# A nanobody interface on 8-oxo-dGTP diphosphatase

The target is an 8-oxo-dGTP diphosphatase from Bacteroidota, a type of enzyme that hydrolyses oxidised guanine nucleotides. The site considered here spans several strands, the adjoining loops and parts of the helices. All structures and binding outcomes described here are computed, not measured.

Target sequence: MKNAIKVACAIIAIDHKFLVVQRSESMNLPLKWEFPGGKIELNETEEECVLREIEEELNIEVTLVKRLTSSFFEYPNIAIELIPFLANYEKGEIKLKEHKQYILLNKKELIRLDWADADLPIVKELQEL

Starting nanobody: QLQLVESGGGLVQPGGSLRLSCEASGFTFSKSDMGWYRQAPGKQRELVAFILIRGRTYYADSVKGRFTISRDNAKNTVYLQMNSLRPEDTAIYYCAKERSGQPGAIVGLAEYWGKGTPVTVSS

The two are predicted to dock like this:
Amino acid sequence: MKNAIKVACAIIAIDHKFLVVQRSESMNLPLKWEFPGGKIELNETEEECVLREIEEELNIEVTLVKRLTSSFFEYPNIAIELIPFLANYEKGEIKLKEHKQYILLNKKELIRLDWADADLPIVKELQEL
Amino acid sequence: QLQLVESGGGLVQPGGSLRLSCEASGFTFSKSDMGWYRQAPGKQRELVAFILIRGRTYYADSVKGRFTISRDNAKNTVYLQMNSLRPEDTAIYYCAKERSGQPGAIVGLAEYWGKGTPVTVSS
Repeated sequence: MKNAIKVACAIIAIDHKFLVVQRSESMNLPLKWEFPGGKIELNETEEECVLREIEEELNIEVTLVKRLTSSFFEYPNIAIELIPFLANYEKGEIKLKEHKQYILLNKKELIRLDWADADLPIVKELQEL
Repeated sequence: QLQLVESGGGLVQPGGSLRLSCEASGFTFSKSDMGWYRQAPGKQRELVAFILIRGRTYYADSVKGRFTISRDNAKNTVYLQMNSLRPEDTAIYYCAKERSGQPGAIVGLAEYWGKGTPVTVSS
């Protein structure tokens, strides 16, 4: 596949920290850390996708603040475009649908996690803001 | 129990067509991305096509324009229509369940596979 699959994710700020999630043991890339989100569906904007995915995966509502730079990553046989949005937490109790756990971290602490490869450039961009 | 059962494979001449079917059970089919992979003898398993919950599709370059993936949520079935078949399409074809909502993940890596259905394209 030469076409990149479009995935949107949210960098969710809660009380000056960022919400990040850990992939479960049963997922591919087990135990890697990532920003929550998912694949953009047919007839869906990037913004609609991230809002839908955050509600589905975490049971919370967020407001989007800013689109950041897409991260492009090529895995064997497939490429992805990971489209990140800075977002503010609004309401809801965090309930993980499939992820092993979440953590709230200060911006400077984020780089220490074992990130999925596609998320790492986004983490580095966030460090510069 | 999660189960994926492929059918429709067989022997076909170059230029011919086959339609693969995969019937799924043991999970909420309508909330899962589905895909087809294939493995030729001596080669690594590779993604052929996949289809998202609401119908967006992706194809490997080698099959684009010749193969069509589709799904029928009422029948819990995903299909692969294979046209203009070539000898290099010879492989075991596997139905696969993908995990939806996976940001930053390796998209197209299957969570679960079926047992496969063999396809042979030879003159």

Residues are numbered sequentially along each chain, not by an antibody scheme. Each mutant is made from, and compared with, the best design so far, called the parent.

## CDR2 and the surface around target Ile5 and Glu41

L52R is predicted to weaken binding. In the parent, binder Leu52 rests against target Lys39 and Glu41, whereas the mutant cannot be placed reliably on the target. Arginine could in principle pair with the glutamate, but its length and its charge beside the lysine probably suit this spot less than a compact nonpolar group.

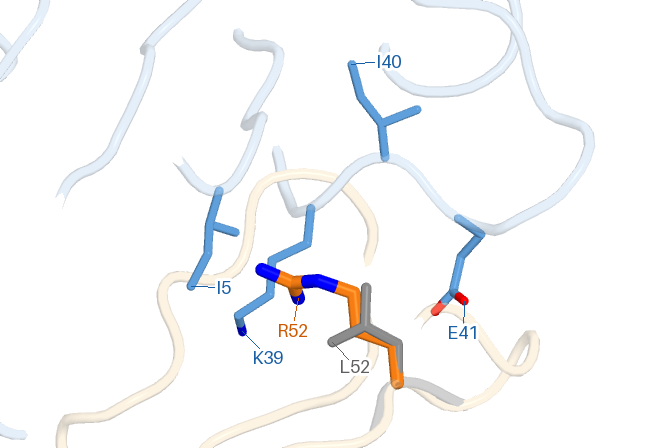
L52R is overlaid on the parent's pose near target Lys39 and Glu41, with the old side chain gray, the new one orange and target residues blue. The close-ups each come from a single predicted structure, whose polar contacts are dashed; the text follows the consensus of the predictions, so the two can differ.

The double mutant I53L/Y58R scores far below the parent. Binder Ile53 hydrogen-bonds through its backbone to target Glu41, and binder Tyr58 lies against target Ala4 and Ile5. The mutant has no dependable pose. Loss of aromatic packing is a plausible cause, although the two mutations are not separated.

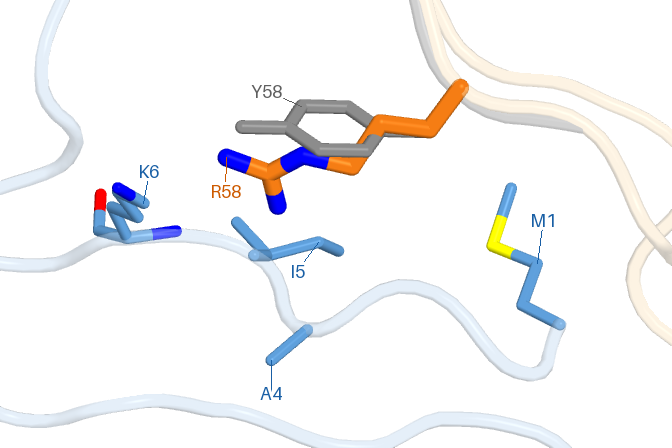
Y58R is overlaid on the parent's pose beside target Ala4, Ile5 and Lys6.

For L52N/R54Q, predicted binding is much weaker. Binder Leu52 and Arg54 both touch target Glu41, the arginine adding a backbone hydrogen bond. Glutamine would remove a positive charge near target Arg52, but any relief appears to be outweighed. With the mutant's placement uncertain, neither mutation can be blamed alone.

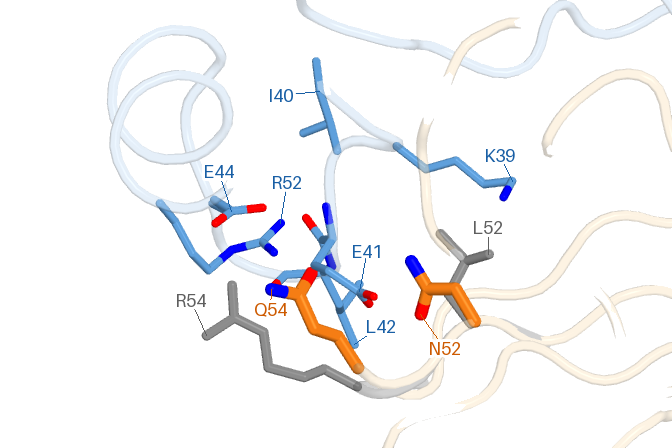
L52N/R54Q is superimposed on the parent's pose, with target Lys39, Glu41 and Arg52.

## The CDR3 tip and the CDR2 flank

Q102F leaves predicted binding about the same and is not retained. Binder Gln102 hydrogen-bonds to target Arg23. Phenylalanine instead contacts target Glu34, Pro36, Gly37 and His99, with a main-chain hydrogen bond to Gly37, while binder Val107 gains contact with target Tyr75. The added packing may simply balance the lost polar interaction.

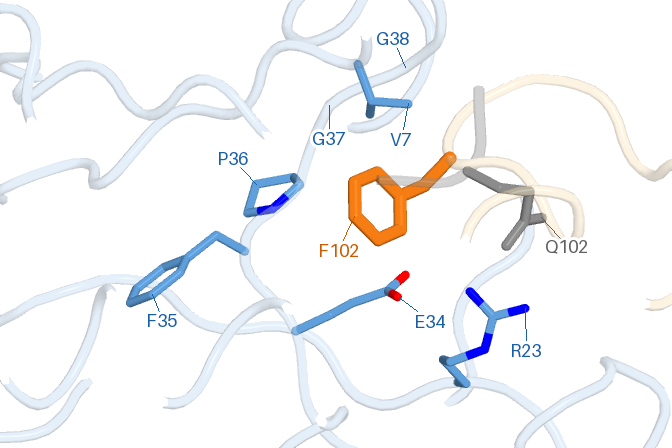
Q102F is shown among target Arg23, Glu34, Pro36 and Gly37.

The predicted effect of Y58G is strongly negative. Glycine removes the ring that covers target Ala4 and Ile5, and no reliable complex emerges. This single mutation points to binder Tyr58 as an anchor on the strand, though glycine may also loosen the binder's backbone.

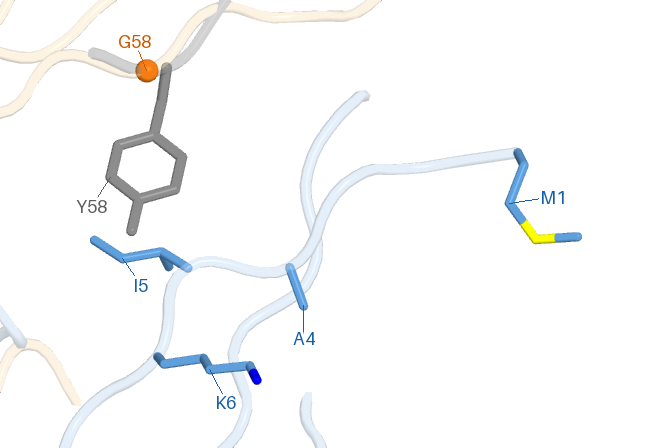
Y58G is shown beside target Ala4, Ile5 and Lys6.

I53S/P103A ranks higher and becomes the parent. Binder Ser53 hydrogen-bonds to target Glu41, where isoleucine offers only its backbone, and a hydroxyl is a natural partner for a carboxylate. Binder residue 103 moves from target Glu34 to Met27. Meanwhile, binder Gln102 gains packing against target Val7 and Glu34, and binder Asp33 against target Lys39. Removing proline may let CDR3 resettle, but the gain belongs to the pair.

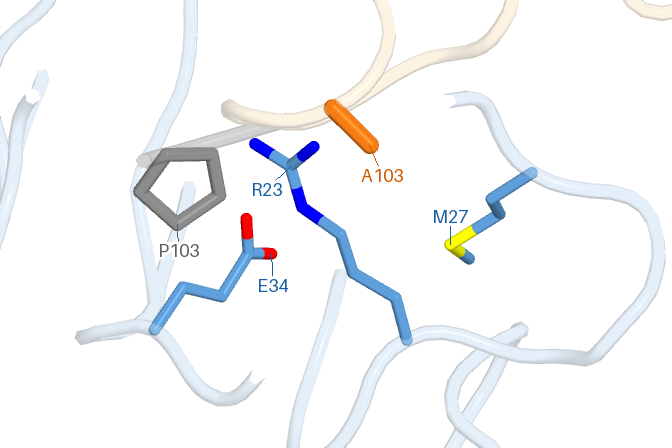
P103A is shown near target Arg23, Met27 and Glu34, with the old binder overlaid on the new pose.

A103V scores below this new parent. Alanine sits against target Met27, whereas valine only grazes target Arg23. Binder Arg99 loses its packing against target Ser26, and binder Gly104 and Ala105 lose their respective hydrogen bond and packing with target Lys39. The branched side chain seems to displace the surrounding loop.

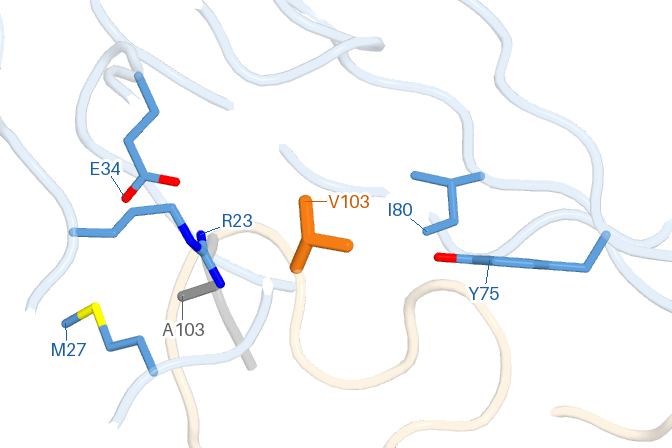
A103V is shown with target Arg23, Met27 and Glu34.

With I106F, the ranking is essentially unchanged, so isoleucine stays. Binder Ile106 already contacts target Leu29 and Tyr75, and phenylalanine extends these contacts to target Arg23 and Ile80. The position apparently accepts either hydrophobic residue, and the contacts do not explain why the wider reach brings no gain.

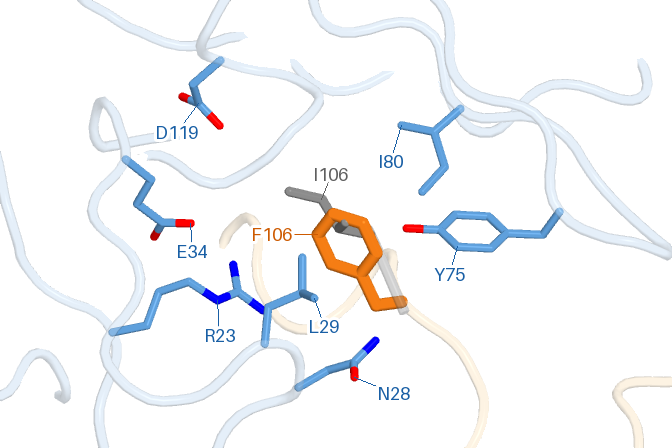
I106F is shown among target Arg23, Leu29, Tyr75 and Ile80.

## The surroundings of target Lys39 and Arg23

D33R is predicted to weaken binding greatly. Binder Asp33, in CDR1, forms a salt bridge with target Lys39, despite lying near the like charge of target Glu41. The mutant finds no convincing pose. Reversing the charge would replace attraction to the lysine with repulsion, which suggests that the bridge matters more than the nearby glutamate, although added bulk may contribute.

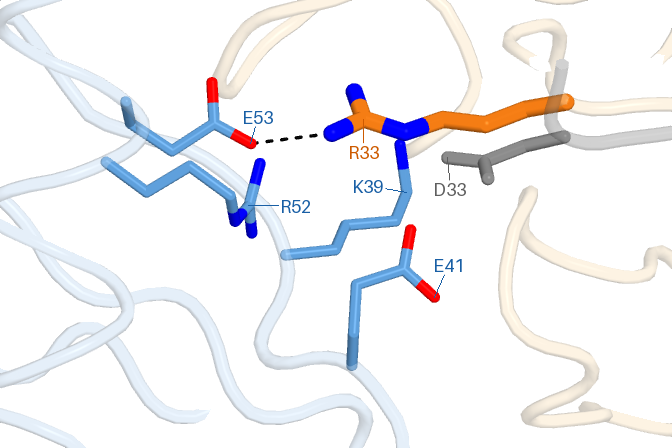
D33R is shown near target Lys39 and Glu41.

R56L/V107I ranks lower than the parent. Binder Leu56 keeps the contact with target Leu42 but lacks arginine's hydrogen bond to the backbone of target Ile40. Binder Val107, which in this parent only brushes target Asn28, becomes an isoleucine against target Ile78. Binder Phe50 also loses its packing with target Ile5, and binder Gly104 its bond to target Lys39. These losses seem to outweigh the new contact, but cannot be assigned to one mutation.

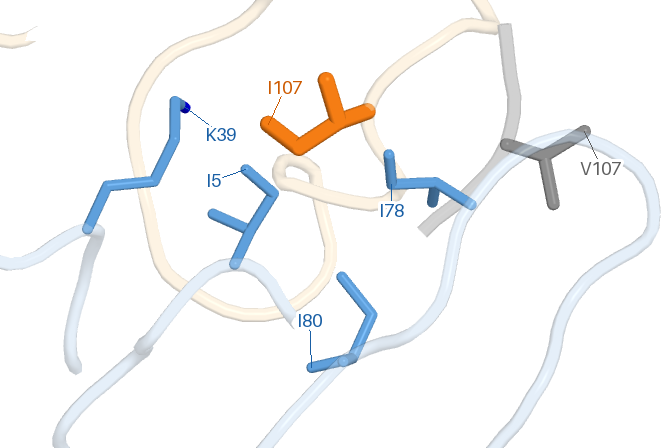
V107I is shown near target Ile5, Ile78 and Ile80, with the old binder overlaid on the new pose.

Predicted binding is stronger with L109D, which is carried forward. Leucine merely lies against target Asn28. Aspartate keeps that contact, hydrogen-bonds to the same residue's backbone, touches target Met27 and forms a salt bridge with target Arg23. Matching this polar, positively charged patch appears to repay the loss of binder Arg99's packing and a hydrogen bond with target Ser26.

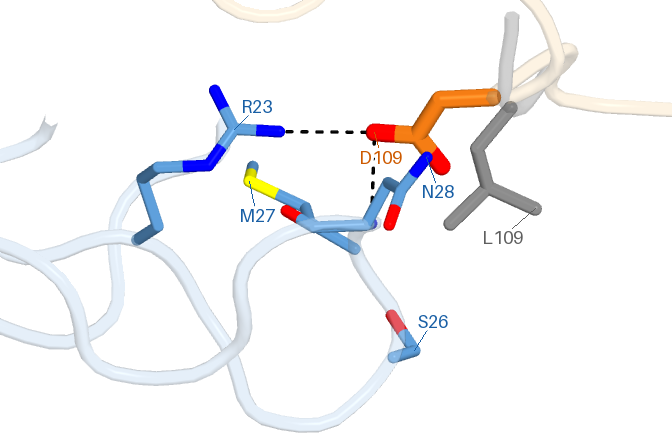
L109D is shown with target Arg23, Ser26, Met27 and Asn28.

R54N has a negative predicted effect. Asparagine removes the like-charge pairing with target Arg52, contacts target Glu41 and Leu42, and hydrogen-bonds to the latter's backbone. However, the bond from the binder's backbone to target Glu41 disappears. That bond, or the loop geometry supporting it, may be worth more than the charge relief.

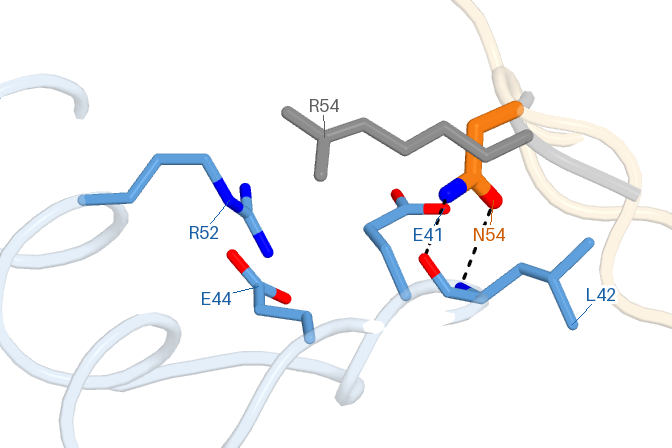
R54N is shown beside target Glu41, Leu42 and Arg52.

G104D ranks far lower than the parent. The backbone of binder Gly104 hydrogen-bonds to target Lys39, while aspartate makes only glancing contact with target Arg23 and Lys39. Binder Asp33 loses its packing against that lysine, and binder Arg99 its backbone bond to it. Although the charge looks complementary, the loop probably needs glycine's small size or conformational freedom.

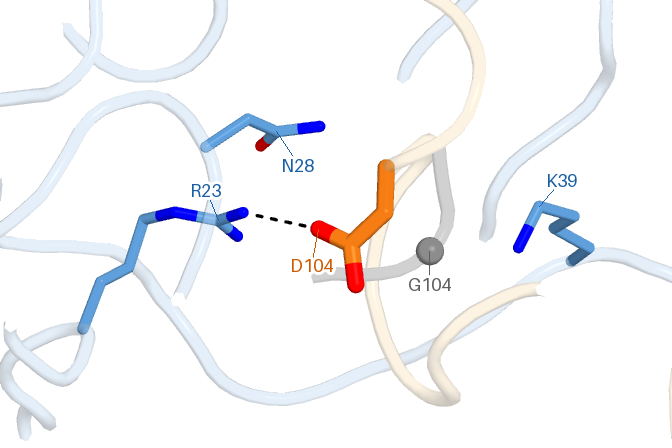
G104D is shown with target Arg23, Asn28 and Lys39.

## The pocket around target Glu34

G101A/Q102R scores about level with the parent and is set aside. Binder Gly101 hardly engages the target, whereas alanine contacts target Glu98 and bonds to it through the backbone. Binder Arg102 keeps glutamine's packing with target Val7, Glu34 and Leu82 and adds salt bridges to target Glu34 and Asp119. However, the main-chain bond to target Gly37 is lost, as are binder Asp33's packing and binder Gly104's bond with target Lys39. Gains and losses appear to cancel.

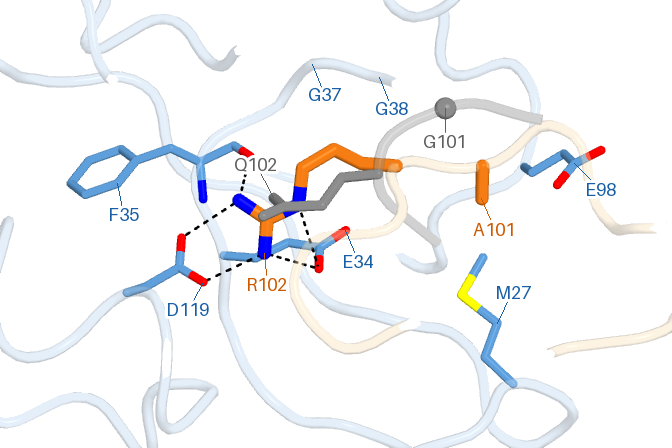
G101A/Q102R is shown among target Glu34, Gly37, Glu98 and Asp119.

Q102R alone is predicted to strengthen binding and is retained. Arginine again bridges to target Glu34 and Asp119, now preserving glutamine's bonds to the backbones of target Phe35 and Gly37 and adding one from its own backbone to target Glu57. A long cation plausibly suits this acidic pocket, even though binder Phe50 and Arg99 give up some contacts. Comparison with the preceding mutant suggests that G101A offsets the benefit, perhaps by restricting the loop.

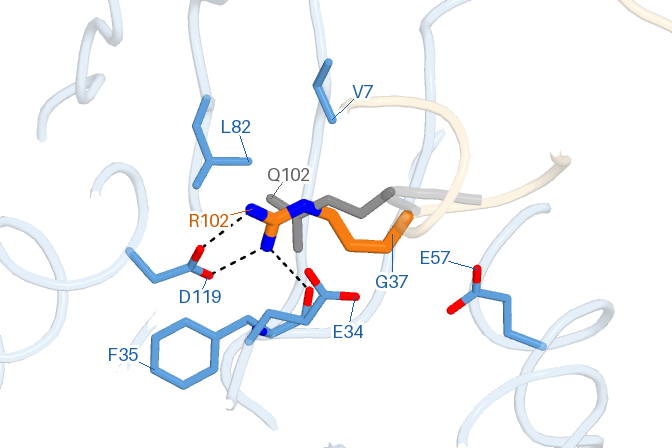
Q102R is shown with target Glu34, Phe35, Gly37, Glu57 and Asp119.

## The interface as a whole

The best design of the series carries I53S/Q102R/P103A/L109D. It ranks far higher than the starting nanobody, and its interface is modelled with confidence.

Final nanobody: QLQLVESGGGLVQPGGSLRLSCEASGFTFSKSDMGWYRQAPGKQRELVAFILSRGRTYYADSVKGRFTISRDNAKNTVYLQMNSLRPEDTAIYYCAKERSGRAGAIVGDAEYWGKGTPVTVSS

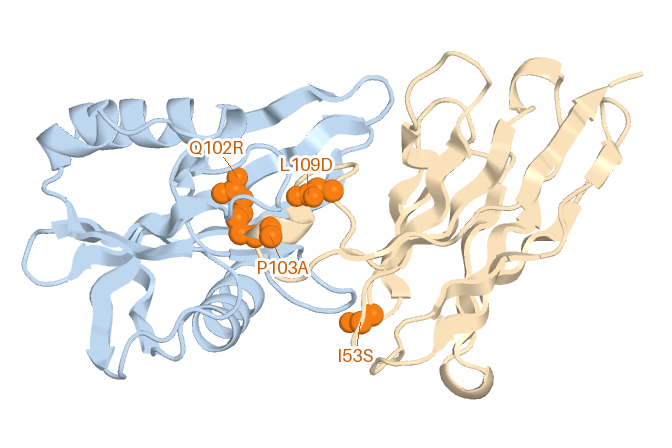
The final complex shows the target in pale blue and the binder in pale orange, with side chains that differ from the start as orange spheres.

The predictions favor a binder that answers the target's charges at specific positions: Arg102 for target Glu34 and Asp119, Asp109 for target Arg23, and Asp33 for target Lys39. In CDR2, they favor aromatic Tyr58 over target Ala4 and Ile5, with nonpolar Leu52 and long Arg54 beside target Glu41. Support for binder Ser53 and Arg56 comes only from paired mutations.

Around binder Arg102, the predictions favor small residues, namely Gly101, Ala103 and Gly104, while position 106 tolerates a larger hydrophobe. The changes to avoid in the binder are arginine at 33 or 52, loss of the ring at 58, and added bulk at 103 or 104 that disturbs the loop's hold on target Lys39.